# An antibody against a Bacteroides toxin, side chain by side chain

A tyrosine sits on a helix of our target, a RelE/StbE family addiction module toxin from Bacteroides, offering a binder both an aromatic ring and a hydroxyl group. The surrounding site includes an acidic stretch of helix and a strand bearing a tryptophan.

The target sequence: MKLKWLPIATIHADNCYEFLAQKDKKDALSIYRKMTEGAAFLAKNPYGGPLESSLEDQVEVYRSLVVHNYKLIYRVLEETQTVEIAAVWDVRRNPQTLSV

The starting antibody Fv: VH: QVQLVESGGGVVRPGRSLRLSCAASGFKVSNRDMNWVRQAPGKGLEWVAYINFDDGDTYYRDSVKGRFTISRDDSKNTLYLQMNSLRTEDTAVYYCARMLFLFADETEGLQTIDVWGLGTTVTVSS VL: DIVMTQSPLSLSVTPGEPASISCRSSQSLLNSDGINLLDWYLQKPGHSPQLLIYLADNRFSGVPDRFSGSGSGTEYTLKISRVEAEDVGVYYCMQTLQTSLTFGQGTKLEIK

In silico complex, binder last:
């Protein structure tokens, strides 16, 4: 399927990069690559991530993939054959604060 | 909150030098590719120089190559543009600009300018 | 260098009406992965440029949904579905295919 990052998800990922790069630029670049690879995996395996339980009350069906300490929050748009990355979320935060 | 503030502009005669500074806050300049972009009075935007955050490689538009030097001081979180042998056609507002990492498919290294400084004016006249 | 050509260079629009700005490049802006490396900026009077659209059709965070981008290869379009007073300024397309970034000449949008 095609891969699309929502603009806000791009900002979430950039914030993760900046936070990590303040301590170790090499680790931050590694996480950037892992997020890119994770999203590419989802484009080839759209249903590979489990349903995101913190978003069960949404009309839209959200899934997630864990990359290091972060989740790629996404959905599958069958009409356009697109995997849409909607958020990047720190797995250590309260999942009830996640919004899409 | 990300912000870029340029300083060091002024009025000088041709052949003189100026050094522009760009103070960054809310991020480290050592973590981002950075640019200088200029805008002559009543004209459009024109890229001037680029510095790669990782290896420090620098690139310049042809008309300034050999005269201008982009650099940074990570301890001061500041980007610089040293401008030597100034010409009247260098008269412009100079912006520093930060690159944002973008995500698209498996392609790494895609970037766009997401933050522009306030600008500093350089006037070169006899 | 990649030459970026905008049309029109000036546009006068009645509030609430649509606007359309074209950008043409001297060569394809598709990278090897088929991604269009074309961004759109607005420079409001007296201000620095601000990002509107990246990679041809992605609205930057906080940009109103009346702005949309389209196109591929050498031909790109920015559309404003209903022009508002705060949309006044100069619009620029920019390519990022090369490190030597290049901009279109700008399109000045004014309110009638």
């Amino acid at each position: 399927m095609k891969l699309k990052w929502l603009p806000i998800a791009t900002i979430h990922a950039d914030n993760c990069y900046e936070f990590l790069a303040q301590k170790d630029k090499k680790d931050a670049l590694s996480i950037y690559r892992k997020m890119t690879e994770g999203a590419a995996f989802l484009a080839k395996n759209p249903y590979g991530g489990p349903l995101e339980s913190s978003l069960e009350d949404q009309v839209e069906v959200y899934r997630s993939l864990v990359v290091h300490n972060y989740k790629l929050i996404y959905r599958v748009l069958e009409e356009t054959q697109t995997v849409e990355i909607a958020a990047v979320w720190d797995v250590r935060r309260n999942p009830q604060t996640l919004s899409v | 909150q990300v912000q870029l503030v340029e300083s060091g502009g002024g009025v000088v005669r041709p052949g003189r030098s100026l050094r522009l500074s760009c103070a960054a806050s809310g991020f480290k300049v050592s973590n981002r590719d950075m640019n200088w972009v200029r805008q002559a009075p009543g004209k459009g935007l024109e890229w001037v120089a680029y510095i790669n955050f990782d290896d420090g490689d620098t690139y310049y538009r042809d008309s300034v190559k050999g005269r201008f030097t982009i650099s940074r001081d990570d301890s001061k979180n500041t980007l610089y543009l040293q401008m030597n042998s100034l010409r009247t056609e260098d008269t412009a507002v100079y912006y520093c600009a930060r690159m944002l990492f973008l995500f698209a498919d498996e392609t790494e290294g895609l970037q766009t300018i997401d933050v522009w400084g306030l600008g500093t004016t350089v006037t070169v006249s006899s | 260098d990649i030459v970026m050509t905008q049309s029109p260079l000036s546009l006068s629009v009645t509030p609430g009406e649509p606007a359309s700005i074209s950008c043409r490049s001297s060569q394809s802006l598709l990278n090897s992965d088929g991604i269009n490396l074309l961004d759109w900026y607005l420079q409001k009077p007296g201000h620095s440029p601000q990002l509107l659209i990246y990679l041809a059709d992605n609205r930057f965070s906080g940009v109103p949904d009346r702005f949309s981008g389209s196109g591929s290869g050498t031909e790109y379009t920015l559309k404003i579905s209903r022009v508002e007073a705060e949309d006044v300024g100069v619009y620029y397309c920019m390519q990022t295919l090369q490190t030597s970034l290049t901009f279109g000449q700008g399109t000045k949008l004014e309110i009638k």

Antibody residues are marked HC for heavy chain or LC for light chain, and unmarked residues, such as that tyrosine, Tyr32, belong to the target. Numbering is sequential along each chain and follows no antibody scheme. All structures and changes in binding are computed predictions, with nothing measured at the bench.

Each design is built on the best design so far and compared with it. Its replacements carry forward only if it takes the lead.

## The heavy-chain loops and Tyr32

Design 1, HC Arg32Gln/HC Glu108His, is predicted to destabilize the complex severely. In the starting model, HC Arg32 of CDR-H1 forms salt bridges with Asp14 and Glu18 and rests against Tyr17, while HC Glu108 of CDR-H3 touches Tyr32 and pairs with Arg33. The variant has no reliable pose. Losing complementary charges is a plausible cause, though either replacement could be responsible.

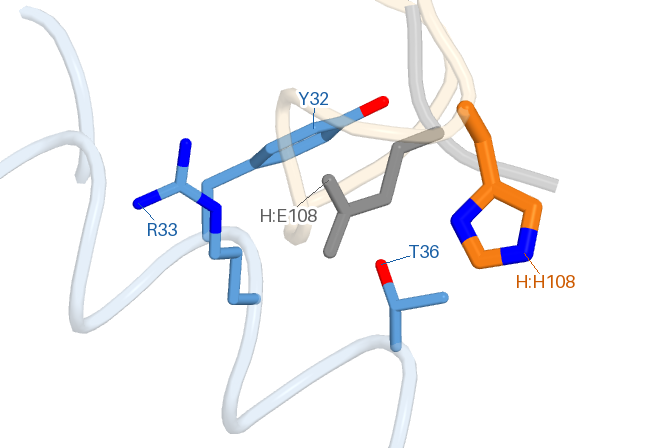
HC Glu108His overlaid on the earlier pose near Tyr32, Arg33 and Thr36, with the old side chain gray, the new one orange and target residues blue. Throughout, dashed lines are the polar contacts of just the one model drawn; a bond that most other predictions lack is treated as absent in the text.

Design 2 makes HC Phe103Glu/LC Tyr54Ser, and the prediction is a large loss of stability. HC Phe103 nestles among Trp5, Thr10, Ala13 and Tyr32, whereas the framework residue LC Tyr54 only grazes the target. The new side chains cannot be placed with confidence, but burying a carboxylate in such a largely nonpolar pocket would probably be costly.

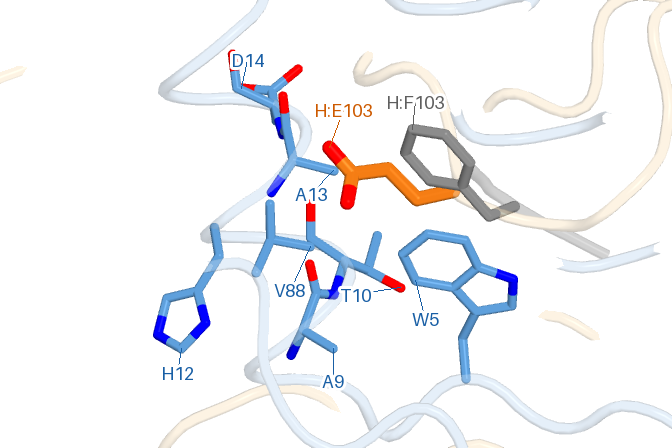
HC Phe103Glu, laid onto the earlier pose beside Trp5, Thr10, Ala13 and Asp14.

With HC Gly109Gln/LC Arg59Ser, design 3 is predicted to stabilize the complex, and both replacements carry forward. HC Gly109 made a backbone hydrogen bond to Tyr32; the glutamine packs against that residue instead. LC position 59 just brushes Pro7 before and after.

Nearby, HC Phe103 trades its contact with Thr10 for Met35 and gains a backbone hydrogen bond to Trp5, while LC Tyr54 now hydrogen-bonds to Thr10. This refitting may explain the gain. HC Glu108 loses its salt bridge to Arg33, which suggests that the pairing is dispensable and that HC Arg32 was the greater loss in design 1.

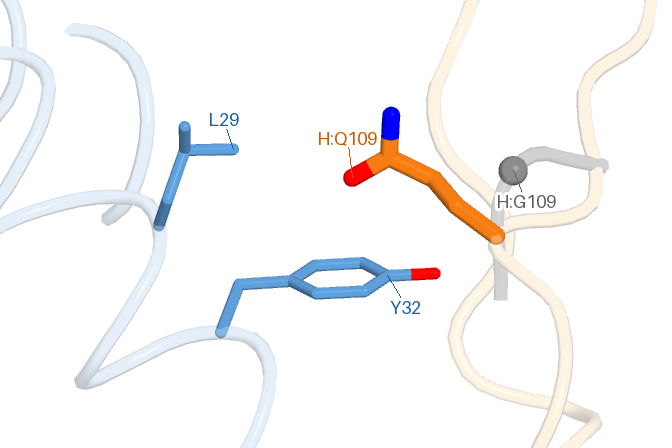
HC Gly109Gln with Leu29 and Tyr32.

## CDR-H1 along the helices

HC Asn31Lys/LC Ser61Phe, design 4, is predicted to destabilize the complex sharply. HC Asn31 makes a backbone hydrogen bond to Tyr17, hydrogen-bonds to Glu18 and fits against Ala21. LC Ser61 lies at the fringe, by Pro7 and Ile11. No dependable structure emerges, but lysine may be too long to reproduce the compact polar fit of asparagine, even with an acid nearby.

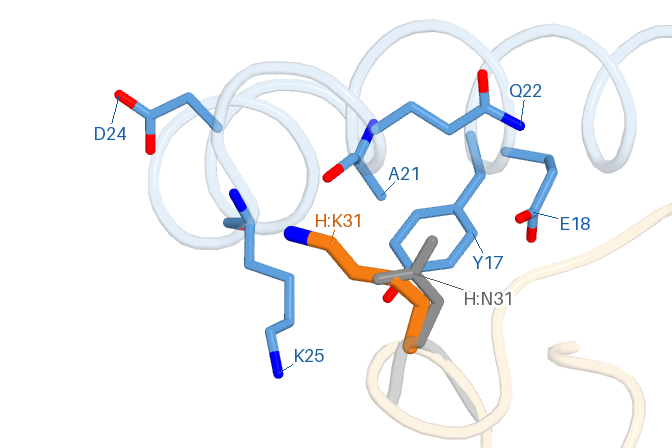
HC Asn31Lys, superimposed on the earlier pose near Tyr17, Glu18 and Ala21.

Design 5 introduces HC Ser30Glu/HC Leu102Asp, and the modelled complex is far less stable. The original residues make backbone hydrogen bonds, to Lys25 and Tyr32 respectively. Such bonds can survive a new side chain in principle, yet here the whole pose becomes uncertain. The added acids may disturb the loops or be repelled by the target's own acidic residues.

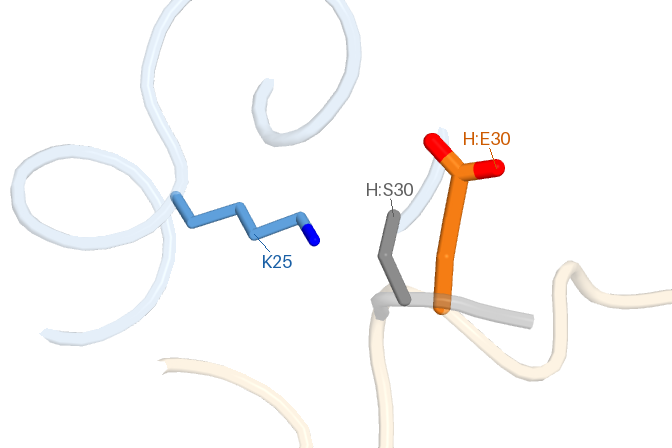
HC Ser30Glu beside Lys25.

For design 6, HC Arg32Tyr/HC Gln109Gly, the prediction is strong destabilization. Tyrosine cannot supply the charge that HC Arg32 offers Asp14 and Glu18, and the return to glycine removes a side chain from Tyr32. The binding arrangement is unresolved. Since the starting design had a defined interface with that glycine, suspicion falls mainly on the loss of arginine.

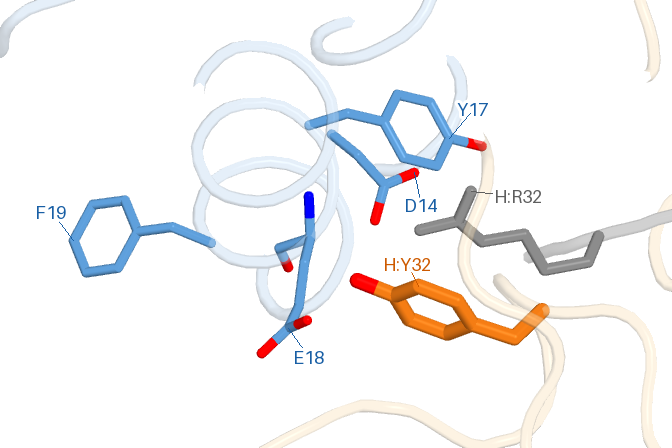
HC Arg32Tyr with Asp14, Tyr17 and Glu18.

## CDR-H3 and the neighbouring light chain

Design 7 pairs HC Leu102Gln/HC Phe103Leu and is predicted to destabilize the complex greatly. In the best design so far, HC Leu102 makes its backbone bond to Tyr32, and HC Phe103 touches Trp5, Ala13, Tyr32 and Met35. The variant gives no trustworthy contacts. Leucine keeps the pocket residue nonpolar, so the size and flatness of the ring may matter, although the adjacent glutamine could also be at fault.

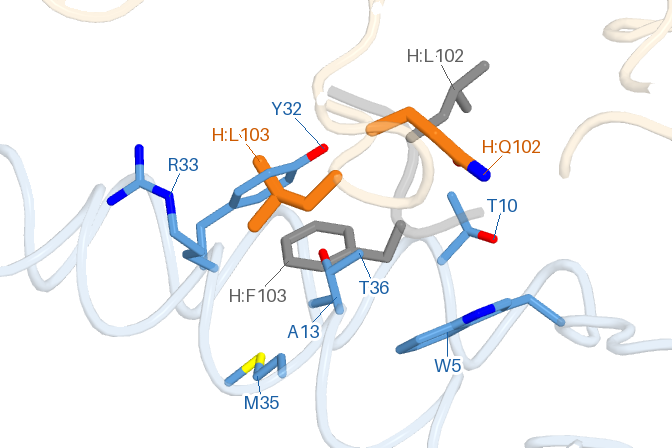
HC Leu102Gln/HC Phe103Leu on the earlier pose, among Trp5, Ala13, Tyr32 and Met35.

In design 8, HC Leu102Trp/HC Leu110Phe, predicted stability falls steeply. Both leucines lie by Tyr32, the first bonding through the backbone and the second making only glancing contact. Larger aromatic groups might crowd the loop out of shape, but no convincing pose is available to confirm it.

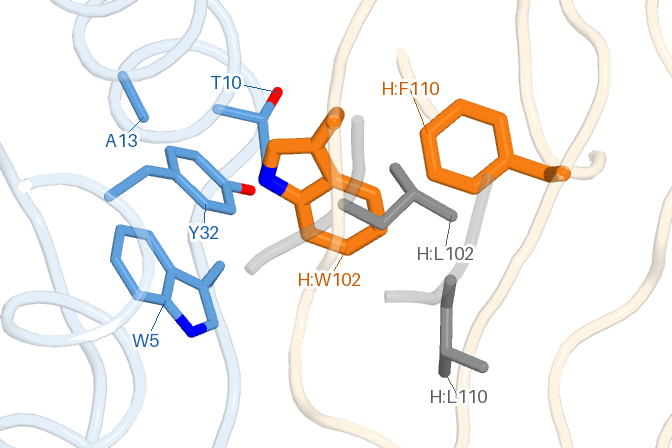
HC Leu102Trp/HC Leu110Phe with Trp5, Thr10, Ala13 and Tyr32.

LC Tyr54Gln/LC Phe60Met gives design 9 a much less stable predicted complex. LC Tyr54 had hydrogen-bonded to Thr10, and LC Phe60 of CDR-L2 had leaned on Ile11. Glutamine can still form hydrogen bonds and methionine is still hydrophobic, but neither can be located reliably. Flexible chains may be poor substitutes for rigid rings at this edge.

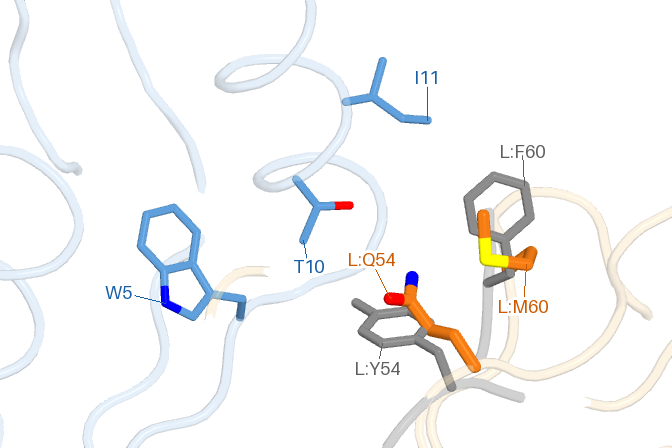
LC Tyr54Gln/LC Phe60Met near Trp5, Thr10 and Ile11.

## Around Asp14, Tyr17 and Glu18

Design 10, HC Phe27Arg/HC Phe101Met, is predicted to destabilize the complex by a wide margin. HC Arg27 keeps the old contact with Glu18 and adds a salt bridge to Asp14 and a hydrogen bond to Asn15. HC Met101 touches Tyr17 and Tyr32, as the phenylalanine did.

The losses appear elsewhere: the backbone bonds from HC Lys28 to Glu18 and from HC Leu102 to Tyr32 disappear, and HC Asn31 leaves Ala21. One or both rings may position the loops, a role for which new polar contacts apparently do not compensate.

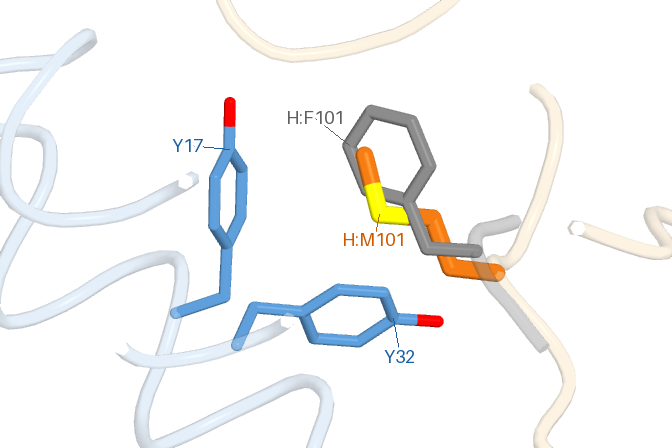
HC Phe101Met with Tyr17 and Tyr32.

Design 11 combines HC Arg32Tyr/LC Ser59Arg, with severe destabilization predicted. The light-chain replacement restores a starting residue that scarcely reached Pro7. The heavy-chain one removes the charge facing Asp14 and Glu18, making it the likelier reason that no clear pose is found.

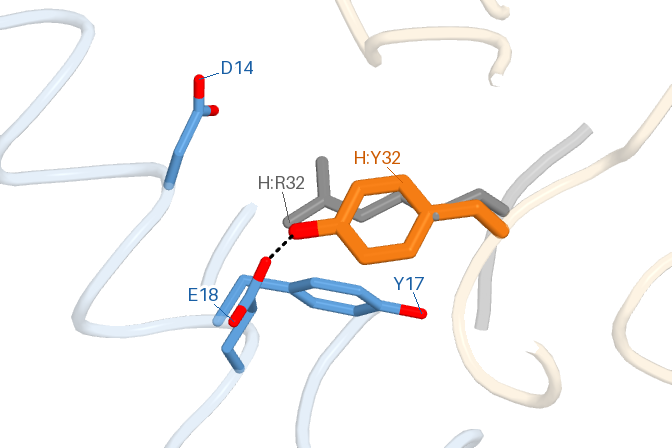
HC Arg32Tyr beside Asp14, Tyr17 and Glu18.

With HC Ser30Tyr/HC Phe101Val, design 12 is computed to form a far weaker complex. HC Ser30 had a backbone bond to Lys25, and HC Phe101 spanned Tyr17 and Tyr32. The new geometry is uncertain, but short, branched valine would probably struggle to reach both tyrosines. The added bulk in CDR-H1 may contribute too.

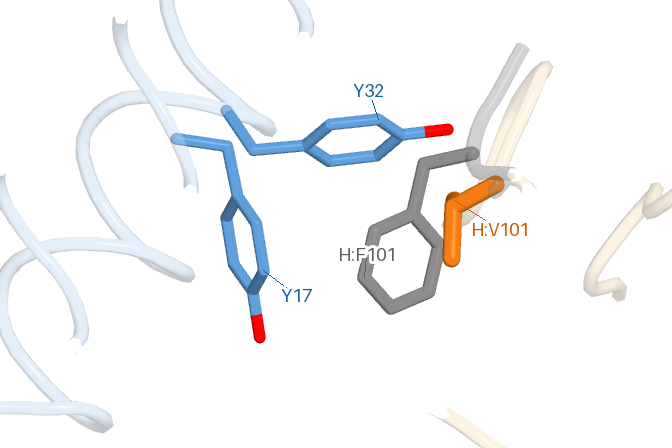
HC Phe101Val, overlaid on the earlier pose by Tyr17 and Tyr32.

HC Arg32Tyr/HC Phe103Leu, design 13, is predicted to destabilize the complex heavily. It gives up both the charge at the acidic helix and the ring beside Trp5, and it yields no credible arrangement. The result agrees with earlier designs carrying these replacements without separating their costs.

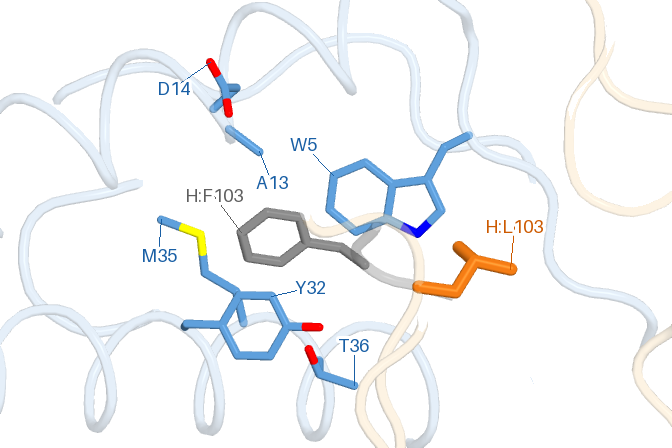
HC Phe103Leu on the earlier pose, with Trp5, Ala13, Tyr32 and Met35.

Design 14 carries HC Arg32Tyr/LC Asp33Glu, and its predicted stability drops a long way. LC Asp33 has no consistent target contact, and glutamate preserves its charge. Although the pose is unresolved, this comes closest to testing HC Arg32 alone, and it suggests that the salt bridges to Asp14 and Glu18 are important.

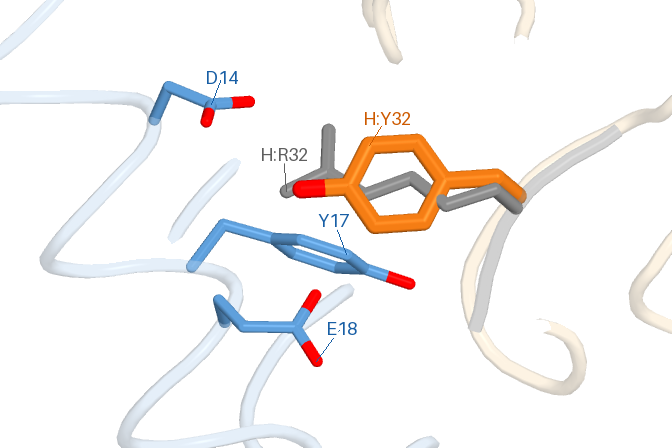
HC Arg32Tyr, laid onto the earlier pose at Asp14, Tyr17 and Glu18.

## From CDR-H2 to the tip of CDR-H3

Design 15, HC Phe53Ile/HC Asp105Ser, is predicted to stabilize the complex and succeeds design 3 as the best design so far. In CDR-H2, isoleucine retains the packing against Lys25 and Leu29 and the backbone bond to Lys25, so a ring seems unnecessary there. HC position 105 only skims Thr36 in either form, while HC Phe103 gains contact with Asp14. Removing a negative charge may help against this acidic site, but the contacts do not clearly explain the gain.

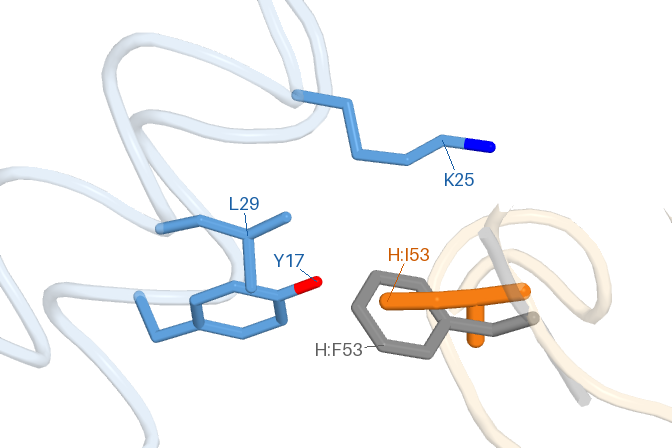
HC Phe53Ile with Tyr17, Lys25 and Leu29.

For HC Arg32Trp/HC Leu102Val, design 16, a large destabilization is predicted. Tryptophan lies against Asp14, Tyr17 and Glu18 and hydrogen-bonds to Glu18, but the arginine's salt bridges are gone. Valine loses the backbone bond to Tyr32 and makes only faint contact with that residue and Thr10.

HC Phe27 also parts from Glu18, HC Phe103 from Met35, and HC Glu106 from Lys44. Broader packing seems unable to make up for the lost charge pairing and a looser CDR-H3.

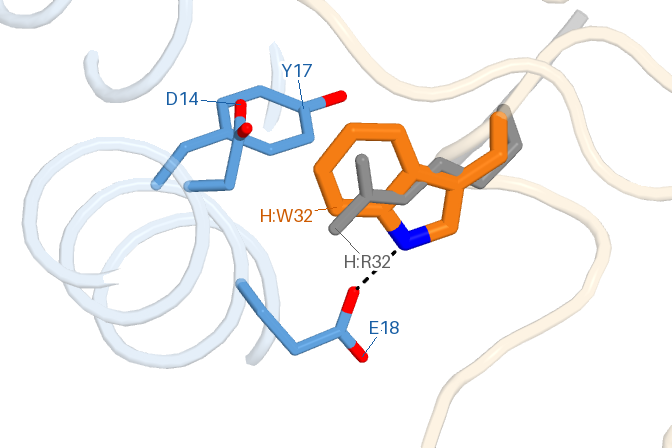
HC Arg32Trp with Asp14, Tyr17 and Glu18.

Design 17 makes HC Leu102Lys/HC Phe103Ser, leaving the modelled complex much less stable. Beforehand, HC Leu102 bonds to Tyr32 through the backbone, and HC Phe103 contacts Trp5, Ala13, Asp14, Tyr32, Met35 and Thr36. The variant cannot be positioned reliably. Serine would probably leave the pocket largely empty, with lysine adding a charge next door.

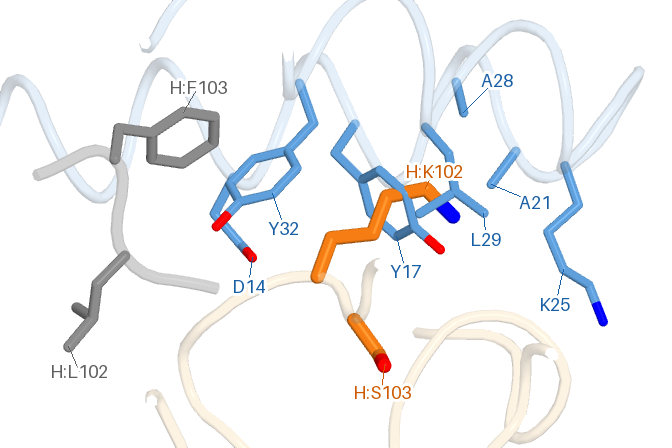
HC Leu102Lys/HC Phe103Ser, superimposed on the earlier pose with Asp14, Tyr17, Leu29 and Tyr32.

Design 18, HC Glu106Pro/LC Thr99Ser, is predicted to stabilize the complex, and both replacements are kept. Proline preserves the packing against Glu37 and Ala40 while giving up the salt bridge to Lys44. HC Leu100 now reaches Ile11, and HC Phe101 gains a backbone hydrogen bond to Asp14. Proline may stiffen the loop or relieve repulsion from Glu37. LC position 99 has no lasting target contact in either form, though an indirect contribution remains possible.

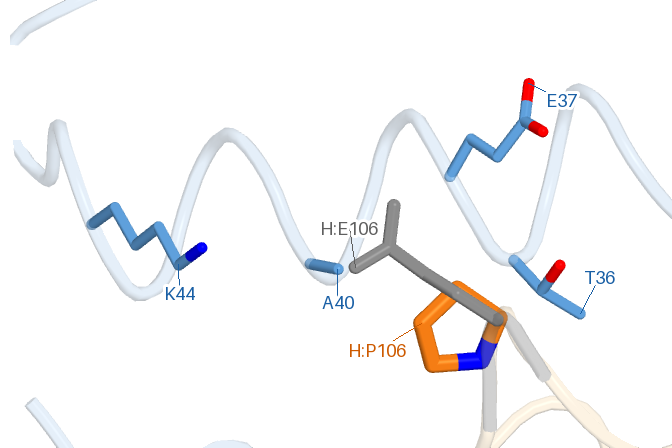
HC Glu106Pro near Thr36, Glu37, Ala40 and Lys44.

## The whole interface

Design 18 is the best overall, with a complex predicted to be far more stable than the starting one. It carries HC Phe53Ile/HC Asp105Ser/HC Glu106Pro/HC Gly109Gln and LC Arg59Ser/LC Thr99Ser.

Its sequence: VH: QVQLVESGGGVVRPGRSLRLSCAASGFKVSNRDMNWVRQAPGKGLEWVAYINIDDGDTYYRDSVKGRFTISRDDSKNTLYLQMNSLRTEDTAVYYCARMLFLFASPTEQLQTIDVWGLGTTVTVSS VL: DIVMTQSPLSLSVTPGEPASISCRSSQSLLNSDGINLLDWYLQKPGHSPQLLIYLADNSFSGVPDRFSGSGSGTEYTLKISRVEAEDVGVYYCMQTLQSSLTFGQGTKLEIK

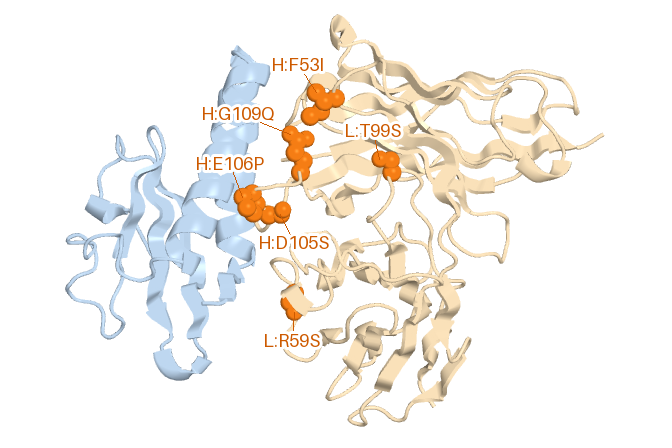
The whole final complex, with the target pale blue, the antibody pale orange and side chains that differ from the start as orange spheres.

The predictions favor a binder that meets the acidic helix with positive charge. HC Arg32 pairs with Asp14 and Glu18, supported in the final model by HC Arg98 at Asp14 and by the compact, polar HC Asn31.

They also favor a hydrophobic core in CDR-H3: an aromatic HC Phe101 against Tyr17 and Tyr32, HC Leu102 with its backbone bond to Tyr32, and the HC Phe103 ring in the pocket by Trp5. On the light chain, the better designs keep the rings of LC Tyr54 and LC Phe60. Around this core, they use a nonpolar isoleucine at HC 53, a small neutral serine at HC 105, proline at HC 106 and glutamine at HC 109.

Because the replacements came in pairs, these individual preferences are inferences. The predictions argue most consistently against neutralizing HC Arg32, exchanging HC Leu102, or removing the ring of HC Phe101 or HC Phe103. Peripheral salt bridges to Arg33 and Lys44 appear expendable as long as that core stays in place.